The target is the flagellar assembly protein FliW from Microcella daejeonensis.

Target sequence: MTMTAPASTAPALPERVALRFTSPLLGLPGATAYDLVVVPDGVGLFSLESGGTRLFLVDPVHYVDDYRPRLTAEQRAAIGIDTDADALLLVVVAPDVDGPTANLLAPIVIAGDGRASQVLLDDQEMPVRAPLRPSVSG

Starting minibinder: MTKEERIASVQRRLAKFLNLQADILDDMFDGKDAEEAYRAIRKEFWDSMSPEEREIYAAMYIAFGIPQ

The two are predicted to dock like this:
């Protein structure tokens, strides 16, 4: 399944997109095939689903200030893209006592053909648990 | 128990915890008060692990943004 919508004014993603991870998520060894599911009535909010596992992801542009991740050439090559702009970049959400937080250290990058990888941005001083600010009304 | 068996045990425990977390996040995104429920699942997850299991978990937590 290929994502072909480059602009925010067209449907960016189908409601459910099949992803193929280049390797299993650390800690979840059994699956590399996931569905990325758009959460209705959310702004840049998705679930990542496989069998009995469900995670939430967000597009950080709506929730986090000043997040400017950079991919290495190896990280781009792993999902077959030439430039960072060719990837959809989403971050994992976890709850905390003060509300949801975003993992800015280890985003998930997704190519238009559905290849996906979780990458580690260890040289960019990214927090693992950044507070989500309220989303911009869309 | 071998190291591989301990890793698999932590992975199964983590997968269960992640699904409980997703239920908490459903409630939070719906504007519901989920703090008490979250504290309960977090305490149970942490308290159920031995010191060795916690070390194994520490290598995994970054992928999911889970507190130690």
């Amino acid at each position: 399944m290929t994502m072909t919508a480059p602009a925010s004014t067209a449907p960016a993603l189908p409601e459910r997109v099949a992803l193929r991870f280049t390797s299993p998520l650390l800690g979840l060894p059994g699956a590399t095939a996931y569905d990325l599911v758009v959460v209705p009535d959310g702004v840049g909010l998705f679930s990542l689903e496989s069998g009995g596992t469900r995670l939430f992801l967000v597009d950080p542009v709506h929730y986090v200030d000043d997040y400017r991740p950079r991919l290495t050439a190896e990280q781009r090559a792993a999902i077959g893209i030439d430039t960072d702009a060719d990837a959809l970049l989403l971050v994992v959400v976890a709850p905390d006592v003060d509300g949801p937080t975003a993992n800015l250290l280890a985003p998930i990058v997704i190519a238009g053909d559905g290849r996906a990888s979780q990458v580690l941005l260890d040289d960019q001083e990214m927090p693992v648990r950044a507070p989500l600010r309220p989303s911009v009304s869309g | 128990m071998t190291k591989e068996e301990r890793i698999a045990s932590v992975q199964r425990r983590l997968a269960k915890f992640l699904n409980l977390q997703a239920d908490i996040l459903d409630d939070m995104f719906d504007g519901k008060d989920a703090e008490e429920a979250y504290r309960a699942i977090r305490k149970e997850f942490w308290d159920s692990m031995s010191p060795e299991e916690r070390e194994i978990y520490a290598a995994m937590y970054i992928a999911f943004g889970i507190p130690q």

All structures and binding effects described here come from computation, not measurement.

## Round 1

With L25M/E35R/A59L introduced, the binder's predicted affinity falls, and the starting design is retained. On helix 1, M25 reaches the same target residues as the leucine: F56, V93, A94, P95 and P100. On helix 2, R35 meets target V97 more fully, while L59 on helix 3 only grazes target L26. These small shifts do not clearly explain the decline.

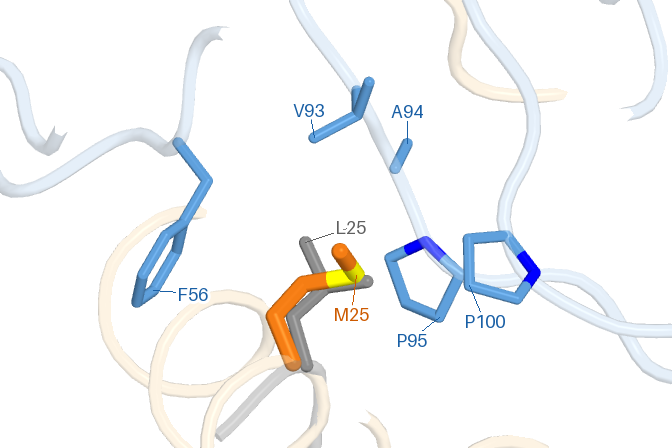
L25M beside target F56, V93, A94, P95 and P100, with the old side chain gray, the new one orange and target residues blue. The close-ups each come from a single predicted structure, whose polar contacts are dashed; the text goes by what most predictions agree on, which may be fewer bonds.

## Round 2

Variant M28Q/M60I is predicted to be strongly affinity-lowering and is dropped. It cannot be placed reliably on the target. The original methionines touch target P95, G99 and P100 from helix 1 and target G27 from helix 3. Polar glutamine may suit the proline surface poorly, or branched isoleucine may fit badly beside G27.

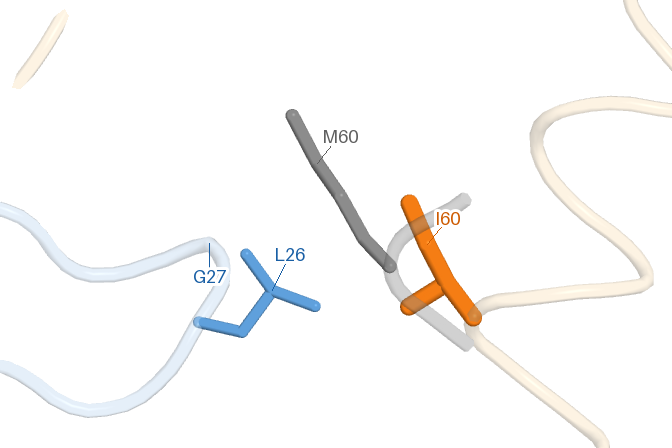
M60I near target L26 and G27, with the variant laid onto the earlier design's pose.

## Round 3

The computed binding verdict for Q11V/F64V is much worse, so neither swap is kept. On helix 1, V11 retains target P29 but loses G27. On helix 3, F64 nestles among target L25, L26, L28 and L55, whereas V64 leaves these leucines and merely brushes target V92 and N103. Valine is probably too short for this hydrophobic patch.

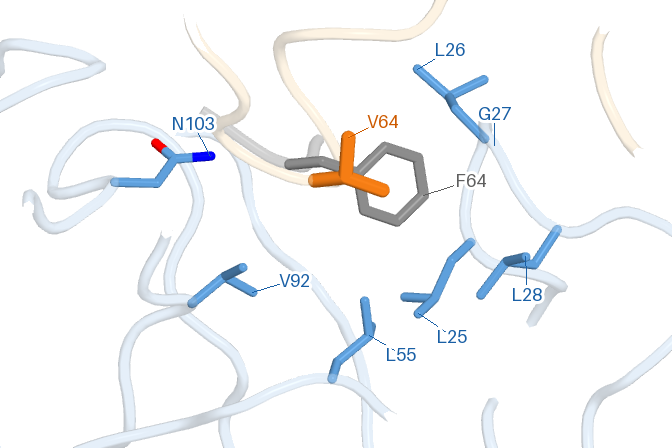
F64V with target L25, L26, L28, L55, V92 and N103.

## Round 4

A15E/E35K improves predicted target engagement and becomes the best design so far. On helix 1, A15 scarcely reaches target L28, but the longer E15 lies against it and hydrogen-bonds to target T53. On helix 2, K35 firms up a marginal contact with target V97. Both side chains can offer their carbon stems to a nonpolar neighbor, and either may contribute to the gain.

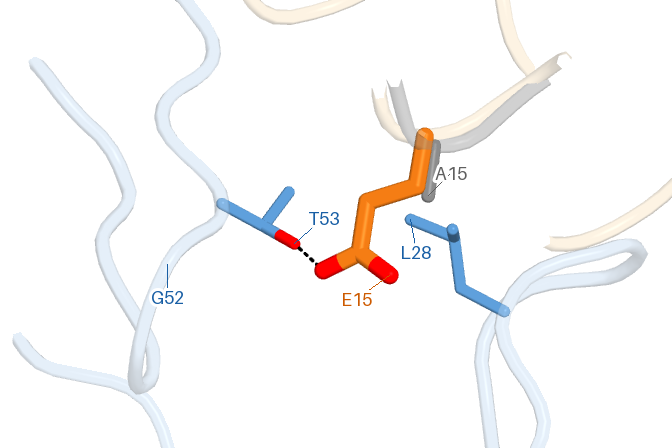
A15E with target L28, G52 and T53.

## Round 5

With F29M/P67A introduced, modelled affinity drops sharply, and the pair is discarded. F29 on helix 1 spans target L45, F56 and P100, but M29 holds only L45. In the binder's terminal loop, A67 touches target R129 as the proline does. The missing aromatic ring is the likelier cause, although removing proline may also loosen the tail.

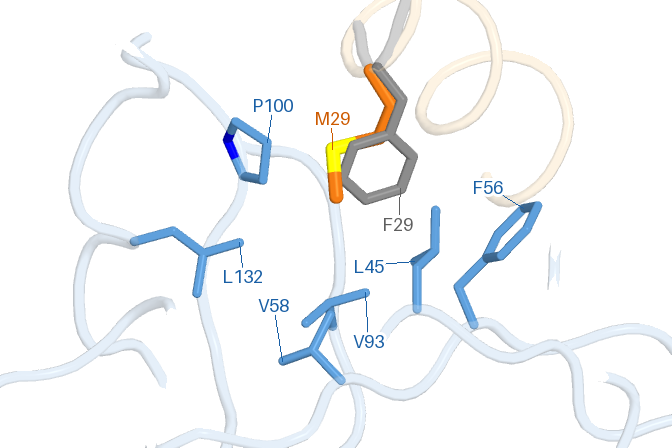
F29M with target L45, F56, V93 and P100.

## Round 6

Variant D26S/R39K/F64N is expected to weaken binding greatly and is set aside. On helix 1, S26 forfeits the aspartate's salt bridge to target R54 and most of its contact with F56. K39 on helix 2 keeps the arginine's contact with target V97. N64 hydrogen-bonds to target Q118 and the L26 backbone, but touches only L26 of the leucine patch. The new polar bonds apparently cannot offset the lost charge pairing and hydrophobic burial.

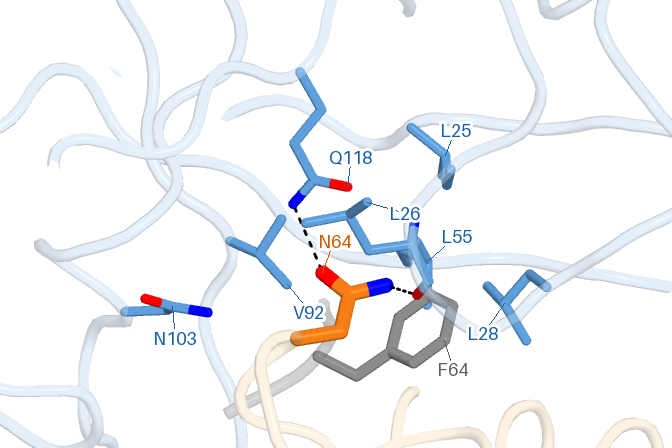
F64N with target L25, L26, L28, L55 and Q118.

## Round 7

For Q21V/D23Y, predicted binding is much worse, and the best design so far stands. Both swaps lie on helix 1. V21 preserves the contact with target P95, but Y23 finds no stable partner in place of the aspartate's salt bridge to target R54. Binder E15 also loses target L28 and T53. As in round 6, removing an acid beside R54 is a plausible cost.

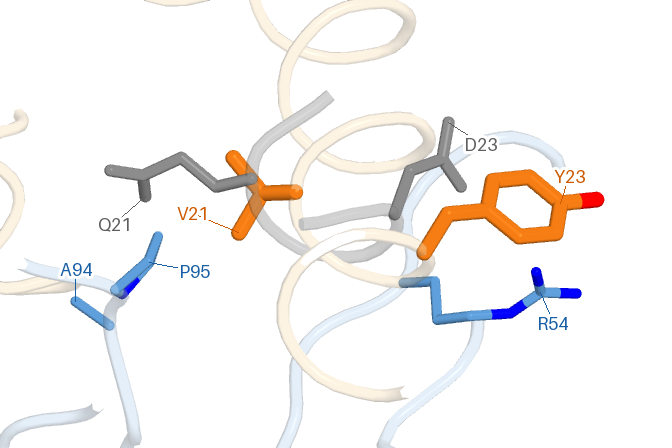
Q21V/D23Y with target R54, A94 and P95.

## Round 8

Q11Y/L18M reduces modelled engagement and is not carried forward. On helix 1, Y11 keeps target P29 but not G27, and M18 keeps target L55 but not L28. Farther off, binder A63 loses its backbone hydrogen bond to target Q118. The original side chains may fit more closely against the target loop bearing G27 and L28.

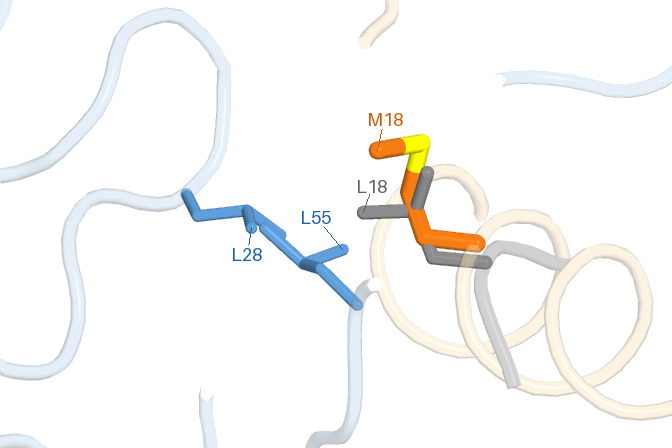
L18M with target L28 and L55.

## Round 9

With E15L/Q21E introduced, computed affinity falls, so both helix 1 swaps are rejected. L15 touches target L28 and T53 but cannot form the glutamate's hydrogen bond, while E21 stays against target P95. Binder Q11, L14 and M60 all lose target G27. The polar tip of E15 may help seat this end of the helix, though the added charge at position 21 could also matter.

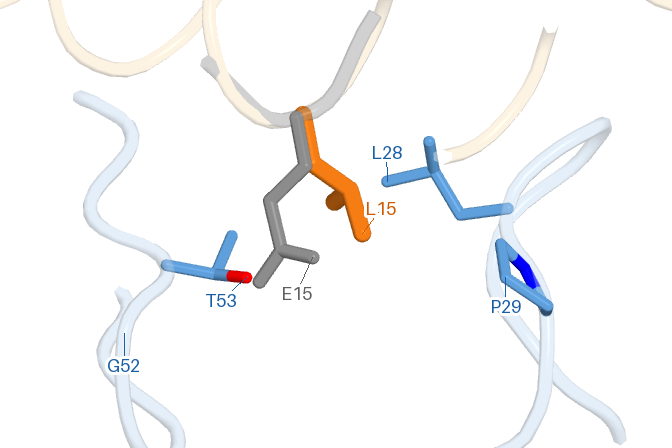
E15L with target L28, P29, G52 and T53.

## Round 10

Variant M60Y/F64Y is predicted to be affinity-enhancing and becomes the best design so far. On helix 3, Y60 covers target L26 as well as G27. Y64 gives up target L25 but keeps L26, L28 and L55, and adds a hydrogen bond to the L26 backbone. Binder I62 also gains target L120. Asparagine at position 64 bonds to the same backbone in round 6, so tyrosine's advantage may lie in combining that bond with a large ring.

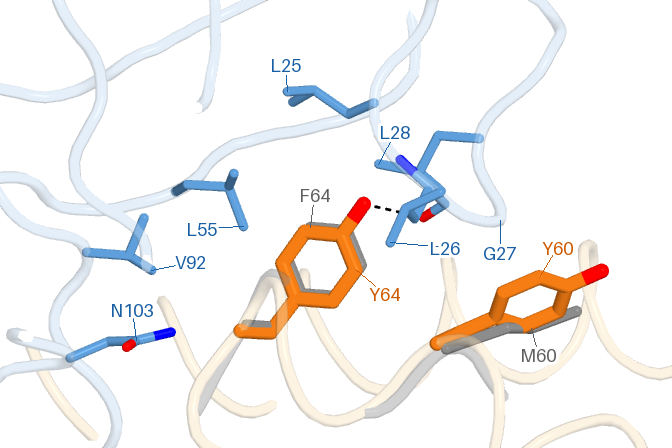
M60Y/F64Y with target L25, L26, G27, L28 and L55.

## Round 11

The predicted binding verdict for L25N/Y64L is far worse, and the variant is abandoned. No dependable binding arrangement emerges. Asparagine replaces the binder leucine that sits among target F56, V93 and P100, while L64 lacks tyrosine's ring and hydroxyl. The pair probably weakens the hydrophobic anchors of helices 1 and 3 together.

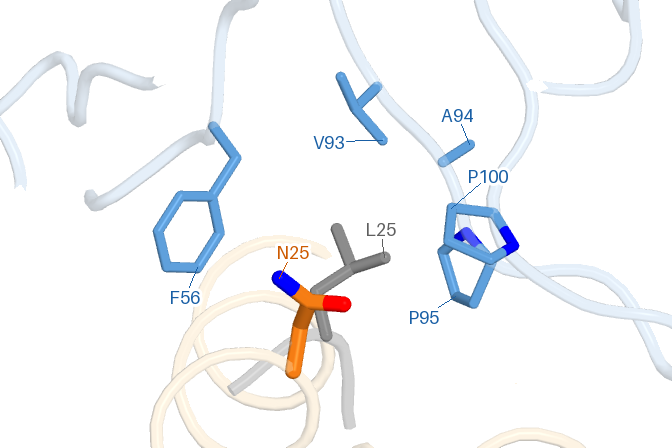
L25N near target F56, V93, A94, P95 and P100, with the variant laid onto the earlier design's pose.

## Round 12

Computed engagement declines with Q21E/G65K, leaving the best design so far unchanged. E21 keeps target P95 and adds a salt bridge to target R129. In the loop after helix 3, K65 replaces glycine's faint contacts with a backbone hydrogen bond to R129. However, binder Q11, E15 and F29 lose target G27, G52 and P100, respectively. The new bonds may come at the expense of fit elsewhere.

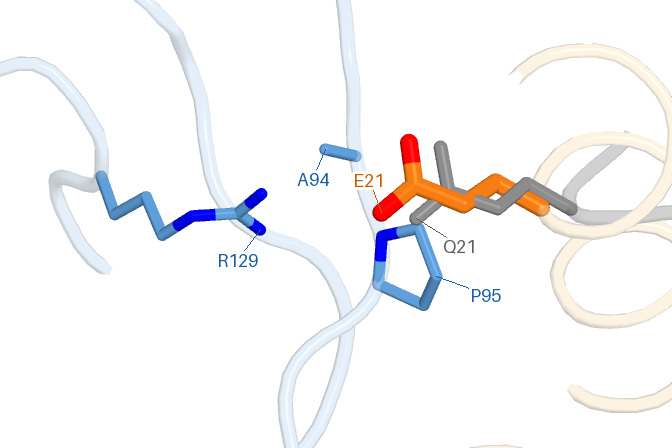
Q21E with target A94, P95 and R129.

## Round 13

With Q11R/I62M introduced, predicted affinity decreases, and neither swap is retained. Like valine and tyrosine before it, R11 touches target P29 but not G27. On helix 3, I62 rests against target L105 and L120 and makes a backbone hydrogen bond to N103, whereas M62 only skims target V128. Binder E15 also loses its bond to target T53. Both helices appear less well seated.

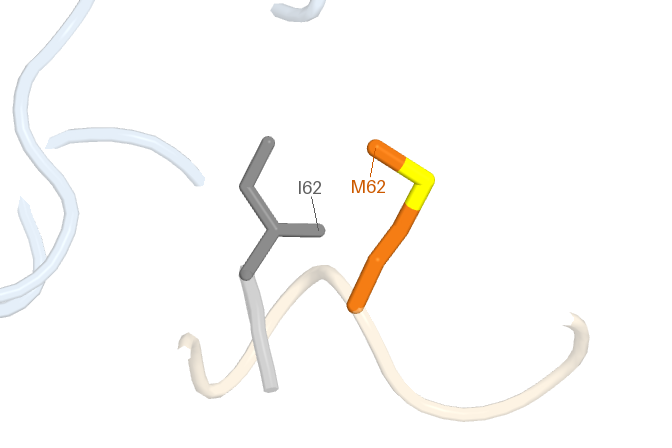
I62M, with the old binder laid onto the new pose and no target residue close enough to draw.

## Round 14

Variant D30E/M49L/I62R is modelled as affinity-enhancing and becomes the best design so far. Position 30 on helix 1 and position 49 in a loop make no lasting target contact before or after. R62 preserves the isoleucine's contacts with target N103, L105 and L120, and adds a salt bridge to target D122. Arginine's long stem and charged tip suit leucines bordered by an acid, making it the likeliest contributor, although it is not tested alone.

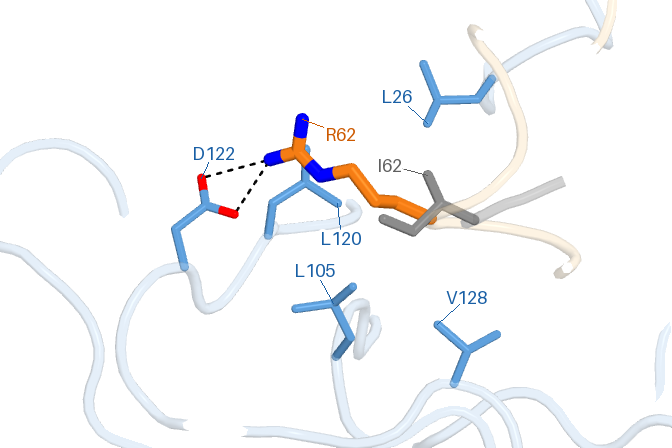
I62R with target L105, L120, D122 and V128.

## Round 15

For N19G/D26L/Y64F, computed binding worsens greatly, and the swaps are discarded. On helix 1, G19 loses the asparagine's hydrogen bonds to the backbone of target G52 and R54, and L26 keeps target F56 but loses the R54 salt bridge. F64 shifts to target G27 and L28, without a hydroxyl to bond to the target L26 backbone. Each swap removes a polar anchor, and glycine may also destabilize the helix.

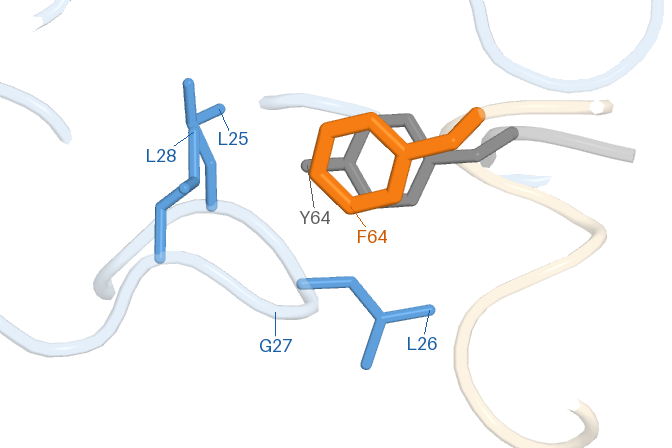
Y64F with target L25, L26, G27 and L28.

## Round 16

Q11I/L25P sharply reduces predicted engagement and is not kept. The variant has no trustworthy placement on the target. Isoleucine replaces the glutamine beside target G27 and P29, and proline replaces the leucine in the hydrophobic site around target F56. Lacking a backbone amide hydrogen, proline probably distorts helix 1 as well as underfilling that site.

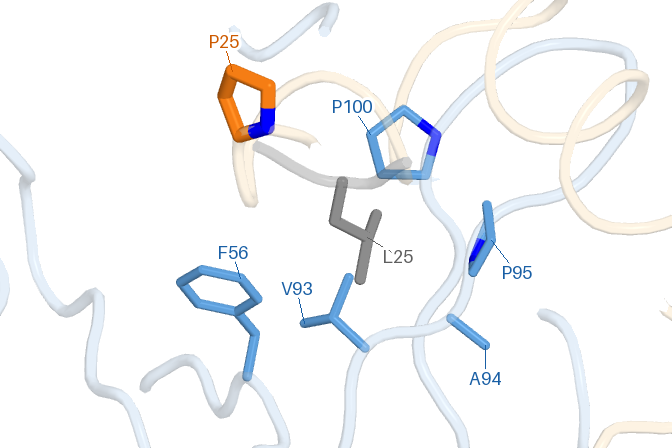
L25P near target F56, V93, A94, P95 and P100, with the variant laid onto the earlier design's pose.

## Round 17

With N19Q/L25K introduced, expected affinity falls steeply, and the pair is rejected. Again, the bound position is uncertain. The longer Q19 may misalign the amide that bonds to the backbone of target G52 and R54. K25 would bring a charge into the nonpolar site between target F56, V93 and P100, where burial is probably costly.

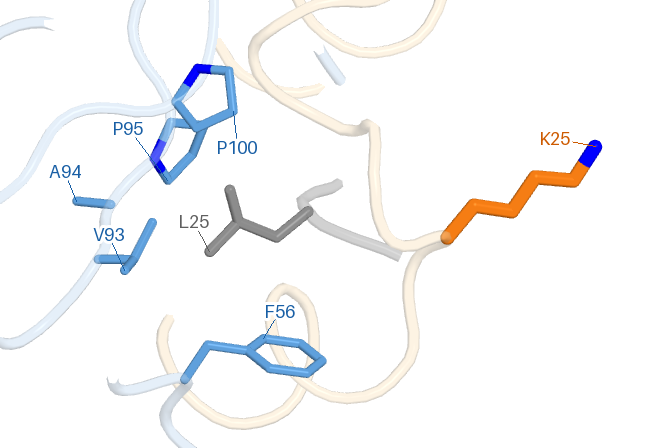
L25K near target F56, V93, A94, P95 and P100, with the variant laid onto the earlier design's pose.

## What the predictions favor

The best design overall comes from round 14 and carries A15E/D30E/E35K/M49L/M60Y/I62R/F64Y. Its interface is confidently modelled, and its predicted binding is far better than that of the starting design.

Final minibinder: MTKEERIASVQRRLEKFLNLQADILDDMFEGKDAKEAYRAIRKEFWDSLSPEEREIYAAYYRAYGIPQ

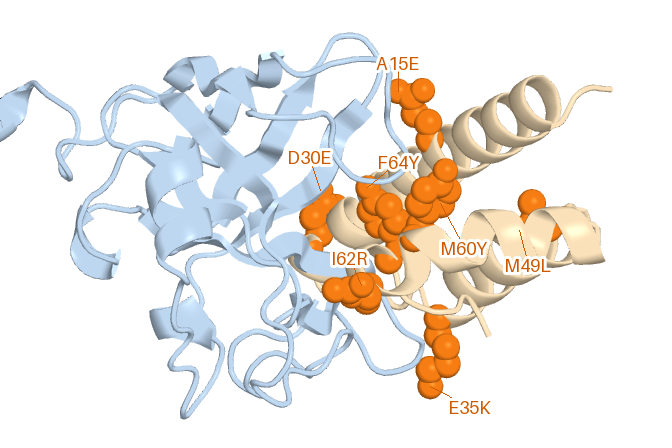
The final complex, with the target pale blue, the binder pale orange and side chains that differ from the start as orange spheres.

Because every round combines swaps, preferences at single positions remain inferences. On helix 1, the predictions favor nonpolar L25, M28 and F29 against the target surface running from L45 and F56 to P95 and P100, and L18 against target L28 and L55. Around these, they favor acids at 23 and 26 for target R54, asparagine at 19 for the adjacent backbone, glutamate at 15 for target T53, and glutamines at 11 and 21.

On helix 2, K35 and R39 lie against target V97, while the unvaried Y38 and R42 bond to the target's P95 backbone and D96, respectively. On helix 3, the favored residues are tyrosines at 60 and 64 against the target's L26 loop, and arginine at 62 across target L105, L120 and D122.

The changes to avoid are polar residues or proline at binder position 25, loss of the ring at 29 or 64, and removal of the acids facing target R54. New hydrogen bonds and salt bridges accompany predicted gains when the surrounding nonpolar contacts largely survive.